Interviewer: A lone tyrosine is the only aromatic residue in this helical site on a RinA family phage transcriptional activator from Clostridium. The binder is an antibody Fv.

The target sequence is: MNRYTQEQQIAEWLREYNSYKAGIENLTETLNDLSEEGLGINYDKDPSGPTNKFNSRVENVVIKIDKLNIKHRIKIMTNIVNSVDRALASLTDIQRKIIISRCIEGKYYYQFCYQLCISERTARRIKKEALHQMSIVIFGKE

The starting design is: VH: EVQLQQSGAELVRPGASVKLSCTASGFFFGYFVIHWVKQRPEQGLEWIGRINPRNGKTRYAPKFQDKATITADTSSNTAYLQLSSLTSEDTAVYYCTRDMTVYSGNLDYWGQGTTLTVSS VL: DIQMTQTTSSLSASLGDRVTISCRASQDISDFLNWYQQKPDGTVKLLIYYADNLNSGVPSRFSGSGSGTDYSLTISNLEQEDIATYFCQQGFGSSATFGGGTKVEIK

Modelled complex:
């Protein structure tokens, strides 16, 4: 993966950063709900007979597969968020403010450059330097 | 670098209140949940509660609901723990710590701790 | 409340030893289990999250294992700097809870 493709991947992760965090929260709540269901609901108490026991076993296997998929998705999304957060931590304060405003929050340069006391041209240069630093932290040096 | 800098040691009398602070740097404070943890000598770590600084939402362990108030100020990147009606049981070291994501409970960076001593 | 139990409160080992610290949850916590190191000066660091994920910057001699209710932290080659108290913590329930800690000392 070349440097340009790495920076495009980082830009995508930054654009979706808050969505990943919200997704982790939602999936965690779903996993908790599935676990509480297993604790509070006993399908084996159904008196309907052997066919219902077989269906109960199939249903339990489906629930277990769903839990494994949810755990896997949480881990993947957490690793992405953690990688982005580590990369952001490697930046200077001005670099981080620009990346957050431009790349995470989607603000135009005129909406934040004034507050930072810099020109749009300077902000674009600093953004490029910041993305390069982030690519090193996430993907390593070539 | 990610840092959580806590306020200095406090010596207070029973019945008083105290407000401890935790100032964040090296990350965008509003994107992370801050937790508070109590540690008494020869006792383990006790989770007090947490705050989402962006929306002000809090959650407390049942033991601390009437003892602790957690607040945050995003303009100063500072979280606060207020403890009321202090007793000797409140003598402890108090840590602030950051959630790795939002509500994962994975506490990836810890402040240095603030020692609170409540003495008659 | 989900209770976390570390039955060994203190252990002594020699430099270079393989050390294993155990943690048990009162219910299935779905691998939402973290390990922390607290140095004697009070400094706390996250070592392992989600049962077996090594946190960045943590030496590879640390590893986590287990599932369900039973979890372990292993130090494959004990070093002087590993003198500390190790805590497990569950992040599954509505309130986080910690184990009582296991203090590791050098013989």
């Amino acid at each position: 993966m070349n440097r340009y493709t790495q920076e495009q991947q980082i830009a995508e992760w930054l654009r979706e950063y808050n969505s990943y965090k919200a997704g982790i929260e939602n999936l965690t709540e779903t996993l908790n709900d599935l676990s509480e269901e297993g604790l509070g609901i006993n399908y084996d108490k159904d008196p309907s007979g052997p066919t219902n026991k077989f269906n109960s076993r199939v249903e339990n296997v489906v629930i277990k597969i769903d839990k494994l998929n949810i755990k896997h998705r949480i881990k993947i999304m957490t690793n992405i968020v953690n990688s982005v957060d580590r990369a952001l931590a490697s930046l200077t304060d001005i670099q981080r403010k620009i990346i957050i405003s431009r790349c995470i929050e989607g603000k135009y340069y005129y909406q934040f450059c004034y507050q930072l006391c810099i020109s749009e041209r300077t902000a674009r240069r600093i953004k490029k330097e910041a993305l390069h630093q982030m690519s090193i932290v996430i993907f390593g040096k070539e | 670098e990610v840092q959580l800098q806590q306020s200095g040691a406090e010596l207070v009398r029973p019945g008083a209140s105290v407000k401890l602070s935790c100032t964040a740097s090296g990350f965008f404070f509003g994107y992370f949940v801050i937790h508070w943890v109590k540690q008494r000598p020869e006792q383990g770590l006790e989770w007090i509660g947490r705050i989402n600084p962006r929306n002000g939402k809090t959650r407390y362990a049942p033991k601390f609901q009437d003892k602790a108030t957690i607040t945050a100020d995003t303009s100063s990147n500072t979280a606060y723990l207020q403890l009321s009606s202090l007793t000797s049981e409140d003598t402890a070291v108090y840590y602030c710590t950051r959630d790795m994501t939002v509500y994962s409970g994975n506490l990836d960076y810890w402040g240095q701790g603030t020692t609170l001593t409540v003495s008659s | 409340d989900i209770q976390m139990t570390q039955t060994t409160s203190s252990l002594s080992a020699s430099l270079g030893d393989r050390v294993t610290i155990s943690c048990r949850a009162s219910q299935d916590i779905s691998d939402f289990l973290n390990w922390y190191q607290q140095k004697p000066d009070g400094t706390v660091k996250l070592l392992i999250y989600y049962a077996d994920n090594l946190n960045s910057g943590v030496p590879s001699r640390f590893s986590g294992s287990g599932s369900g209710t039973d979890y372990s932290l292993t130090i494959s080659n004990l070093e002087q700097e590993d003198i500390a108290t190790y805590f497990c913590q569950q992040g599954f329930g509505s309130s986080a809870t910690f184990g009582g800690g296991t203090k590791v000392e050098i013989k």

What kind of evidence are we discussing?

Designer: Every structure and outcome is a computational prediction, and none comes from an assay. HC and LC mark the antibody's heavy and light chains, each numbered sequentially.

Interviewer: What comes of HC phenylalanine 27 to glutamine in CDR-H1, with LC serine 30 to glutamine in CDR-L1?

Designer: Predicted affinity decreases sharply against the starting design. HC Phe27 originally only grazes target Arg96, and LC Ser30 brushes target Leu31, Ser35 and Lys71. The variant has no reliable pose, and such faint contacts don't explain the loss.

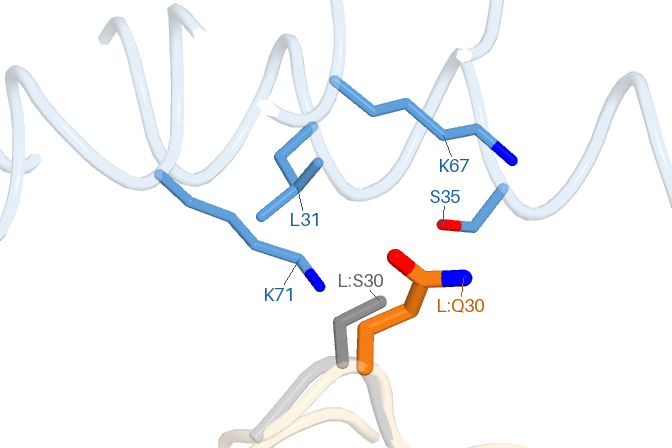
LC serine 30 to glutamine near target Leu31, Ser35 and Lys71, with the old side chain gray, the new one orange and target residues blue. Throughout, dashed lines are the polar contacts of just the one model drawn; the discussion ignores those that don't recur across predictions.

Interviewer: How about HC phenylalanine 32 to tyrosine in CDR-H1, plus HC methionine 100 to isoleucine and HC valine 102 to leucine in CDR-H3?

Designer: There is a large decrease in predicted affinity. The original side chains rest against target Asp85, Asn82 and Lys21, respectively, and their replacements can't be placed with confidence. An added hydroxyl or altered branching may spoil a close fit, but no single mutation can be blamed.

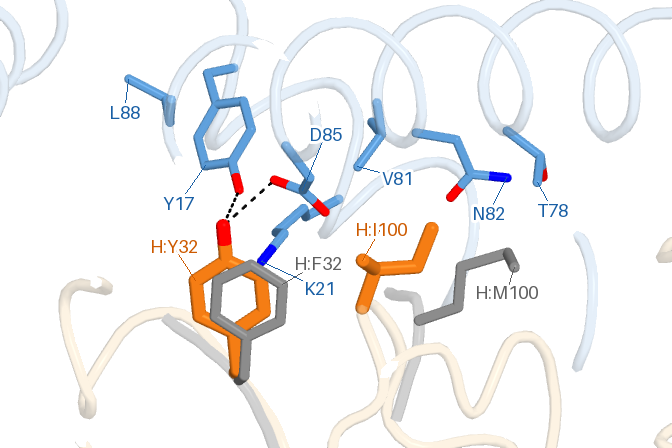
HC phenylalanine 32 to tyrosine and HC methionine 100 to isoleucine, with target Lys21, Asn82 and Asp85.

Interviewer: And LC serine 30 to threonine alone?

Designer: Predicted affinity is essentially unchanged, so the starting design stays. Like serine, threonine only skims the target, here at Leu31, Lys67 and Lys71. LC Asp31 and LC Phe92 gain some packing, while LC Ser56 loses its hydrogen bond to target Arg86.

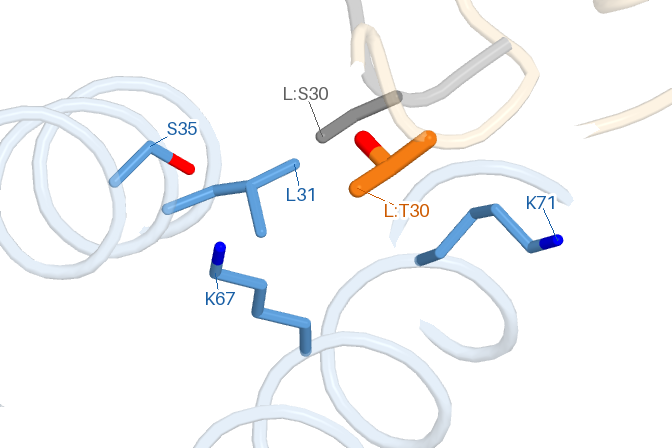
LC serine 30 to threonine, beside target Leu31, Lys67 and Lys71.

Interviewer: What about LC serine 30 to tyrosine?

Designer: Predicted affinity holds about level, and the mutation isn't kept. The longer side chain reaches target Lys67, packing against it and forming a hydrogen bond. LC Phe32 and LC Phe92 also add packing, but the LC Ser56 bond to target Arg86 goes, so gains and losses may cancel.

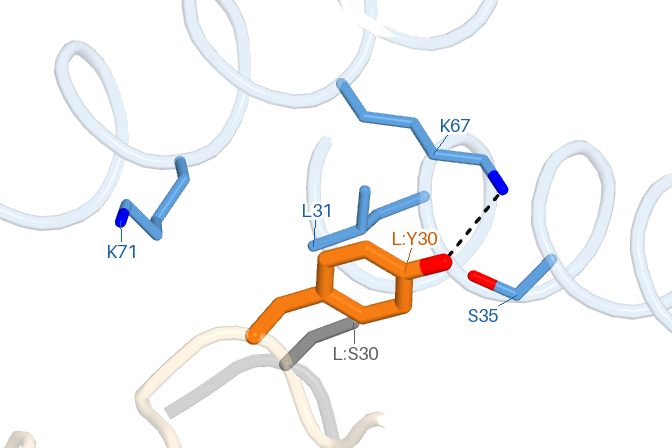
LC serine 30 to tyrosine, with target Leu31, Ser35, Lys67 and Lys71.

Interviewer: Take HC threonine 101 to asparagine in CDR-H3, LC phenylalanine 32 to tyrosine in CDR-L1, and LC tyrosine 50 to arginine in CDR-L2.

Designer: Together they decrease predicted affinity greatly. Beforehand, HC Thr101 sits against target Ile24, LC Phe32 against target Leu31, and LC Tyr50 across target Ile74, Lys75 and Thr78. No dependable pose emerges. Added polarity may suit those hydrophobic contacts poorly, and arginine could repel target Lys75.

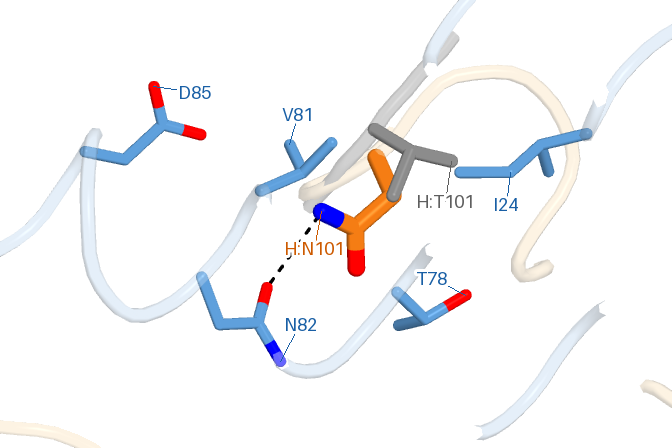
HC threonine 101 to asparagine, among target Ile24, Thr78 and Val81.

Interviewer: What follows from HC glycine 26 to leucine in CDR-H1, LC serine 30 to threonine and LC tyrosine 50 to proline?

Designer: Predicted affinity decreases steeply, and the new contacts are uncertain. The threonine is neutral alone, which points toward the other mutations. Proline removes the ring lying across target Ile74, Lys75 and Thr78, while leucine may restrict the loop where HC Gly26 lightly meets target Ala89 and Arg96.

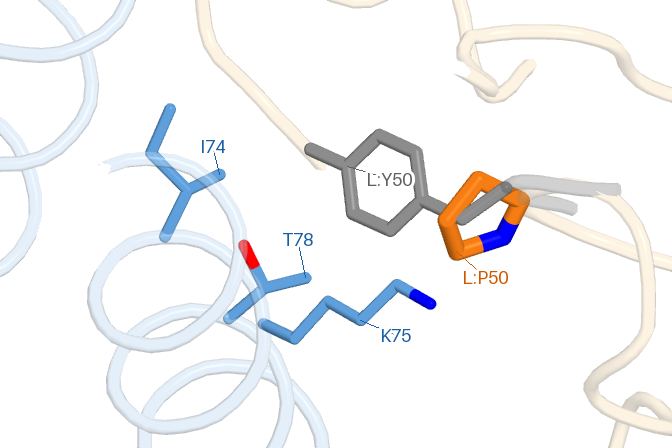
LC tyrosine 50 to proline, with target Ile74, Lys75 and Thr78.

Interviewer: And HC arginine 54 to glutamine, in CDR-H2?

Designer: Predicted affinity decreases, leaving the start as the best design so far. Arginine forms a salt bridge with target Glu105, whereas the shorter, neutral glutamine finds no lasting contact. The LC Ser56 bond to target Arg86 also disappears, but the neutral variants lose that too, so the missing charge pair is the likelier cause.

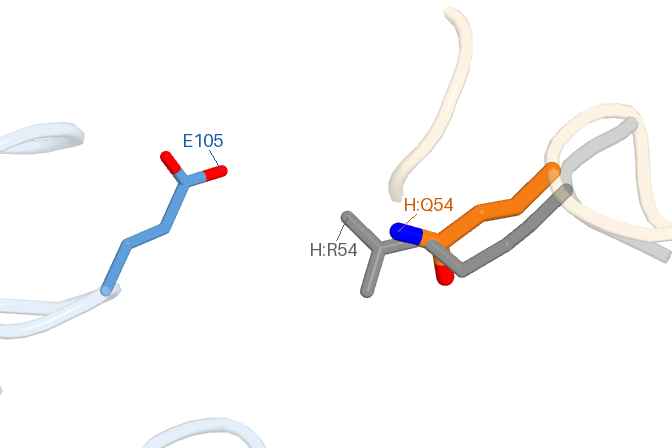
HC arginine 54 to glutamine, with target Glu105.

Interviewer: What about HC threonine 101 to isoleucine, LC serine 30 to asparagine and, in the framework, LC tyrosine 49 to asparagine?

Designer: Predicted affinity increases, making this the best design so far. Where threonine packs against target Ile24, HC Ile101 spans target Lys21, Ile24 and Glu25. LC Asn30 settles against target Leu31 and Lys71, while LC Asn49 gives up the tyrosine's hydrogen bond to target Asn79. Elsewhere, LC Asp28 gains a salt bridge to target Lys67, and LC Tyr50 loses its packing with target Thr78. Isoleucine plausibly suits the hydrocarbon parts of its neighbours, though the three mutations can't be judged separately.

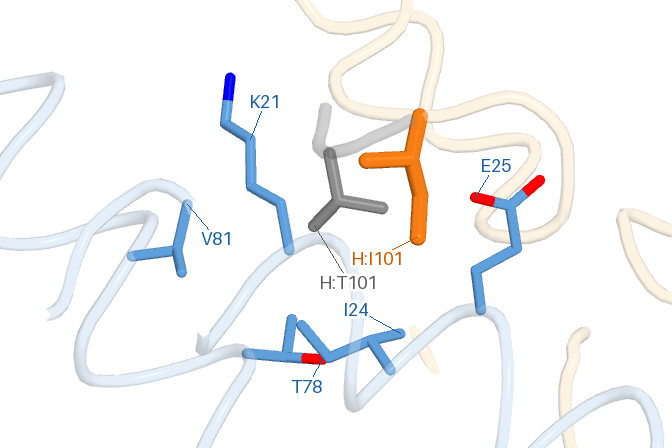
HC threonine 101 to isoleucine, among target Lys21, Ile24 and Glu25.

Interviewer: From there, what of HC glycine 26 to aspartate, HC tyrosine 103 to arginine in CDR-H3, and LC asparagine 30 to tyrosine?

Designer: That combination brings a large decrease in predicted affinity and is dropped. Before it, the HC Gly26 backbone hydrogen-bonds to target Arg96, and HC Tyr103 lies along target Glu25, Thr28 and Glu29, bonding to the last. The variant's placement is unclear. Tyrosine at LC position 30 is tolerated in the starting design, so I suspect the HC mutations, though losing the asparagine's packing could matter too.

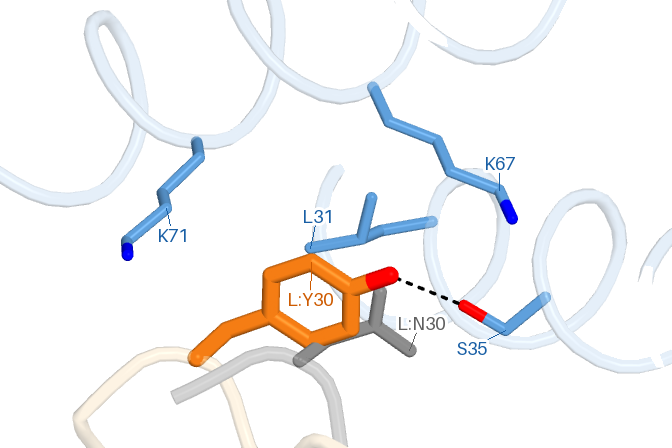
LC asparagine 30 to tyrosine, near target Leu31, Lys67 and Lys71.

Interviewer: Consider HC tyrosine 31 to isoleucine in CDR-H1, HC asparagine 106 to arginine in CDR-H3, and LC asparagine 53 to aspartate in CDR-L2.

Designer: Predicted affinity decreases markedly, with no trustworthy pose. HC Tyr31 nestles against Tyr17, the site's lone tyrosine, and target Ile100 and Ile104. It also hydrogen-bonds to target Glu105 and, through its backbone, target Lys21. Both asparagines make only glancing contact, so losing the ring and hydroxyl is a plausible cause, though not an isolated one.

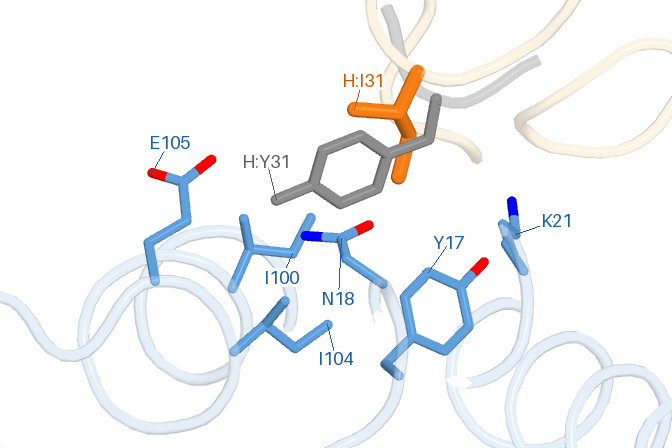
HC tyrosine 31 to isoleucine, with target Tyr17, Ile100, Ile104 and Glu105.

Interviewer: How do HC phenylalanine 32 to histidine, HC isoleucine 101 to threonine and LC asparagine 30 to serine fare?

Designer: Against the best design so far, predicted affinity decreases heavily. The two reversions remove side chains that pack around target Ile24 and Leu31, and histidine replaces the ring against target Asp85 with a smaller, more polar one. Reduced packing may be responsible, but the new geometry is unresolved.

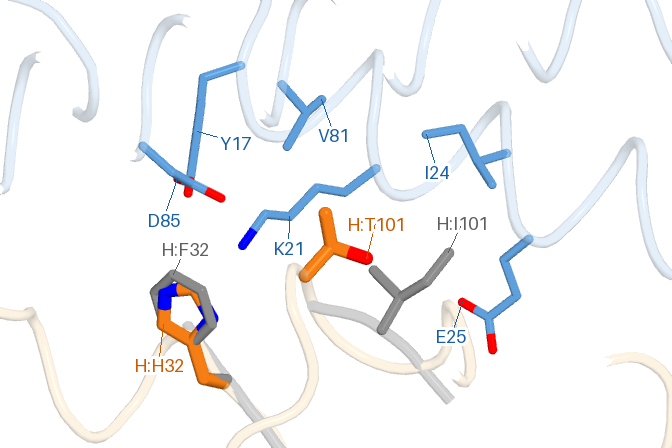
HC isoleucine 101 to threonine and HC phenylalanine 32 to histidine, with target Lys21, Ile24 and Asp85.

Interviewer: And LC aspartate 31 to tryptophan in CDR-L1, with LC aspartate 52 to threonine and LC serine 56 to alanine in CDR-L2?

Designer: The result is a steep decrease in predicted affinity. LC Asp52 can no longer supply its salt bridge to target Lys75. LC Asp31 and LC Ser56 only brush target Lys71 and Arg86 beforehand. Without a credible pose, I can only infer that removing two acids beside lysines, or adding tryptophan's bulk, is costly.

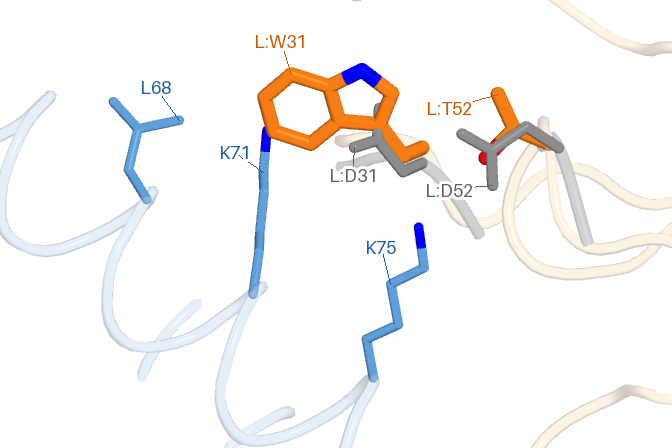
LC aspartate 31 to tryptophan and LC aspartate 52 to threonine, with target Leu68, Lys71 and Lys75.

Interviewer: What happens with HC asparagine 106 to histidine and LC phenylalanine 92 to threonine, the latter in CDR-L3?

Designer: The pair increases predicted affinity, and both carry forward. HC position 106 trades a light touch on target Asn82 for one on Thr78. LC Phe92 packs against target Thr28, Leu31 and Asn32, whereas threonine just grazes Asn32. LC Tyr50 regains target Thr78, but LC Asp28 loses its salt bridge and LC Phe32 its packing with target Ile74. These contacts don't account for the gain.

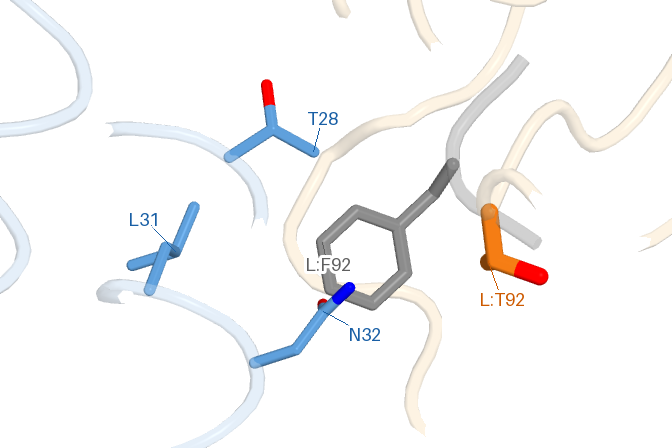
LC phenylalanine 92 to threonine, beside target Thr28, Leu31 and Asn32.

Interviewer: How about HC tyrosine 31 to arginine with HC isoleucine 101 to phenylalanine?

Designer: Predicted affinity decreases by a wide margin, so neither stays. The variant can't be positioned reliably. Arginine could in principle pair with target Glu105, but it lacks the ring that fits against target Tyr17, Ile100 and Ile104. Phenylalanine may also be too bulky beside target Lys21 and Ile24.

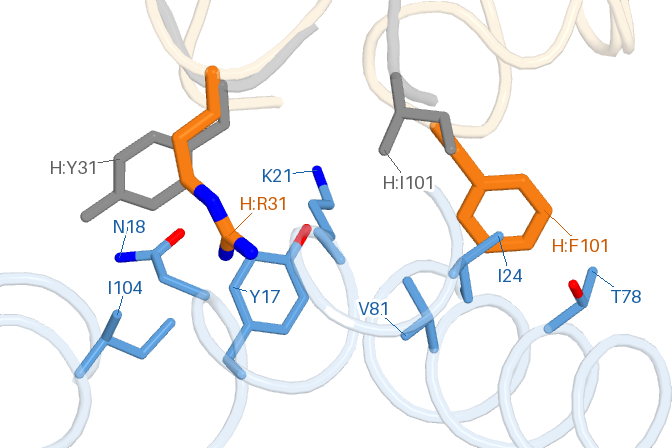
HC tyrosine 31 to arginine and HC isoleucine 101 to phenylalanine, with target Tyr17, Lys21, Ile24 and Ile104.

Interviewer: And HC phenylalanine 28 to glutamate, in CDR-H1?

Designer: Predicted affinity increases, and the mutation is kept. Glutamate packs against target Ile100 as phenylalanine does, so the ring appears dispensable. Its charge may suit nearby target Arg96 and Lys97, although no salt bridge appears. HC Ile101 and HC Tyr103 gain backbone hydrogen bonds to target Lys21 and Glu25, respectively. HC Met100 loses its own bond to that lysine, and HC Ile101 takes over its packing with target Val81 while leaving Glu25.

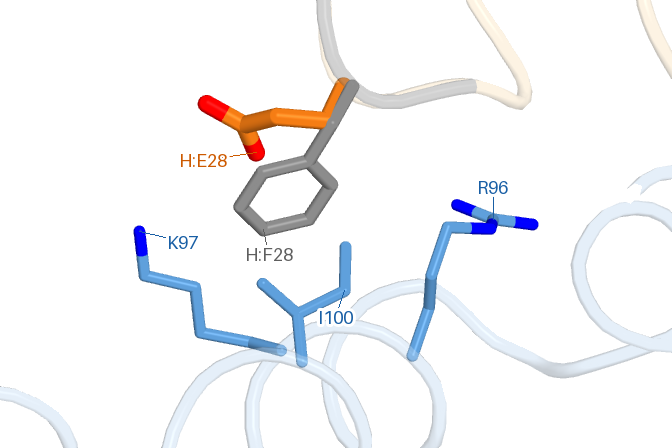
HC phenylalanine 28 to glutamate, with target Arg96, Lys97 and Ile100.

Interviewer: Which design is best overall?

Designer: That one, with far higher predicted affinity than the start and a confidently modelled interface. It carries HC Glu28, Ile101 and His106, and LC Asn30, Asn49 and Thr92.

Its sequence is: VH: EVQLQQSGAELVRPGASVKLSCTASGFEFGYFVIHWVKQRPEQGLEWIGRINPRNGKTRYAPKFQDKATITADTSSNTAYLQLSSLTSEDTAVYYCTRDMIVYSGHLDYWGQGTTLTVSS VL: DIQMTQTTSSLSASLGDRVTISCRASQDINDFLNWYQQKPDGTVKLLINYADNLNSGVPSRFSGSGSGTDYSLTISNLEQEDIATYFCQQGTGSSATFGGGTKVEIK

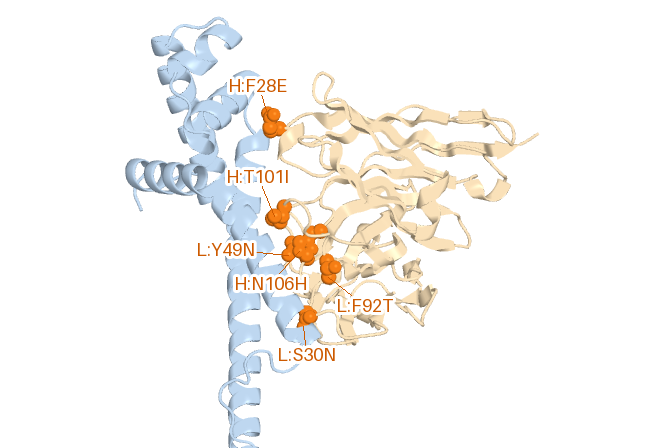
The whole final complex, with the target pale blue, the binder pale orange and side chains that differ from the start as orange spheres.

Interviewer: What does this target want from a binder?

Designer: The predictions favor HC Tyr31, with its ring against target Tyr17, Ile100 and Ile104 and a hydrogen bond to Glu105. They favor a branched hydrophobic residue at HC position 101, among target Lys21, Ile24, Thr78 and Val81, and glutamate over phenylalanine at HC position 28. Arginine beats glutamine at HC position 54, though its salt bridge isn't evident in the final model.

The favored design also sets LC Asp31 and Asp52 opposite target Lys71 and Lys75. It keeps aromatic packing from HC Phe32 on target Asp85, LC Phe32 on target Thr28 and Leu31, and LC Tyr50 on target Lys75. LC position 30 accepts several side chains, with asparagine ending up hydrogen-bonded to target Ser35.

The predictions argue against replacing HC Gly26, HC Tyr31, LC Tyr50, either chain's Phe32 or that pair of LC aspartates, though each of these warnings rests on variants with several mutations at once.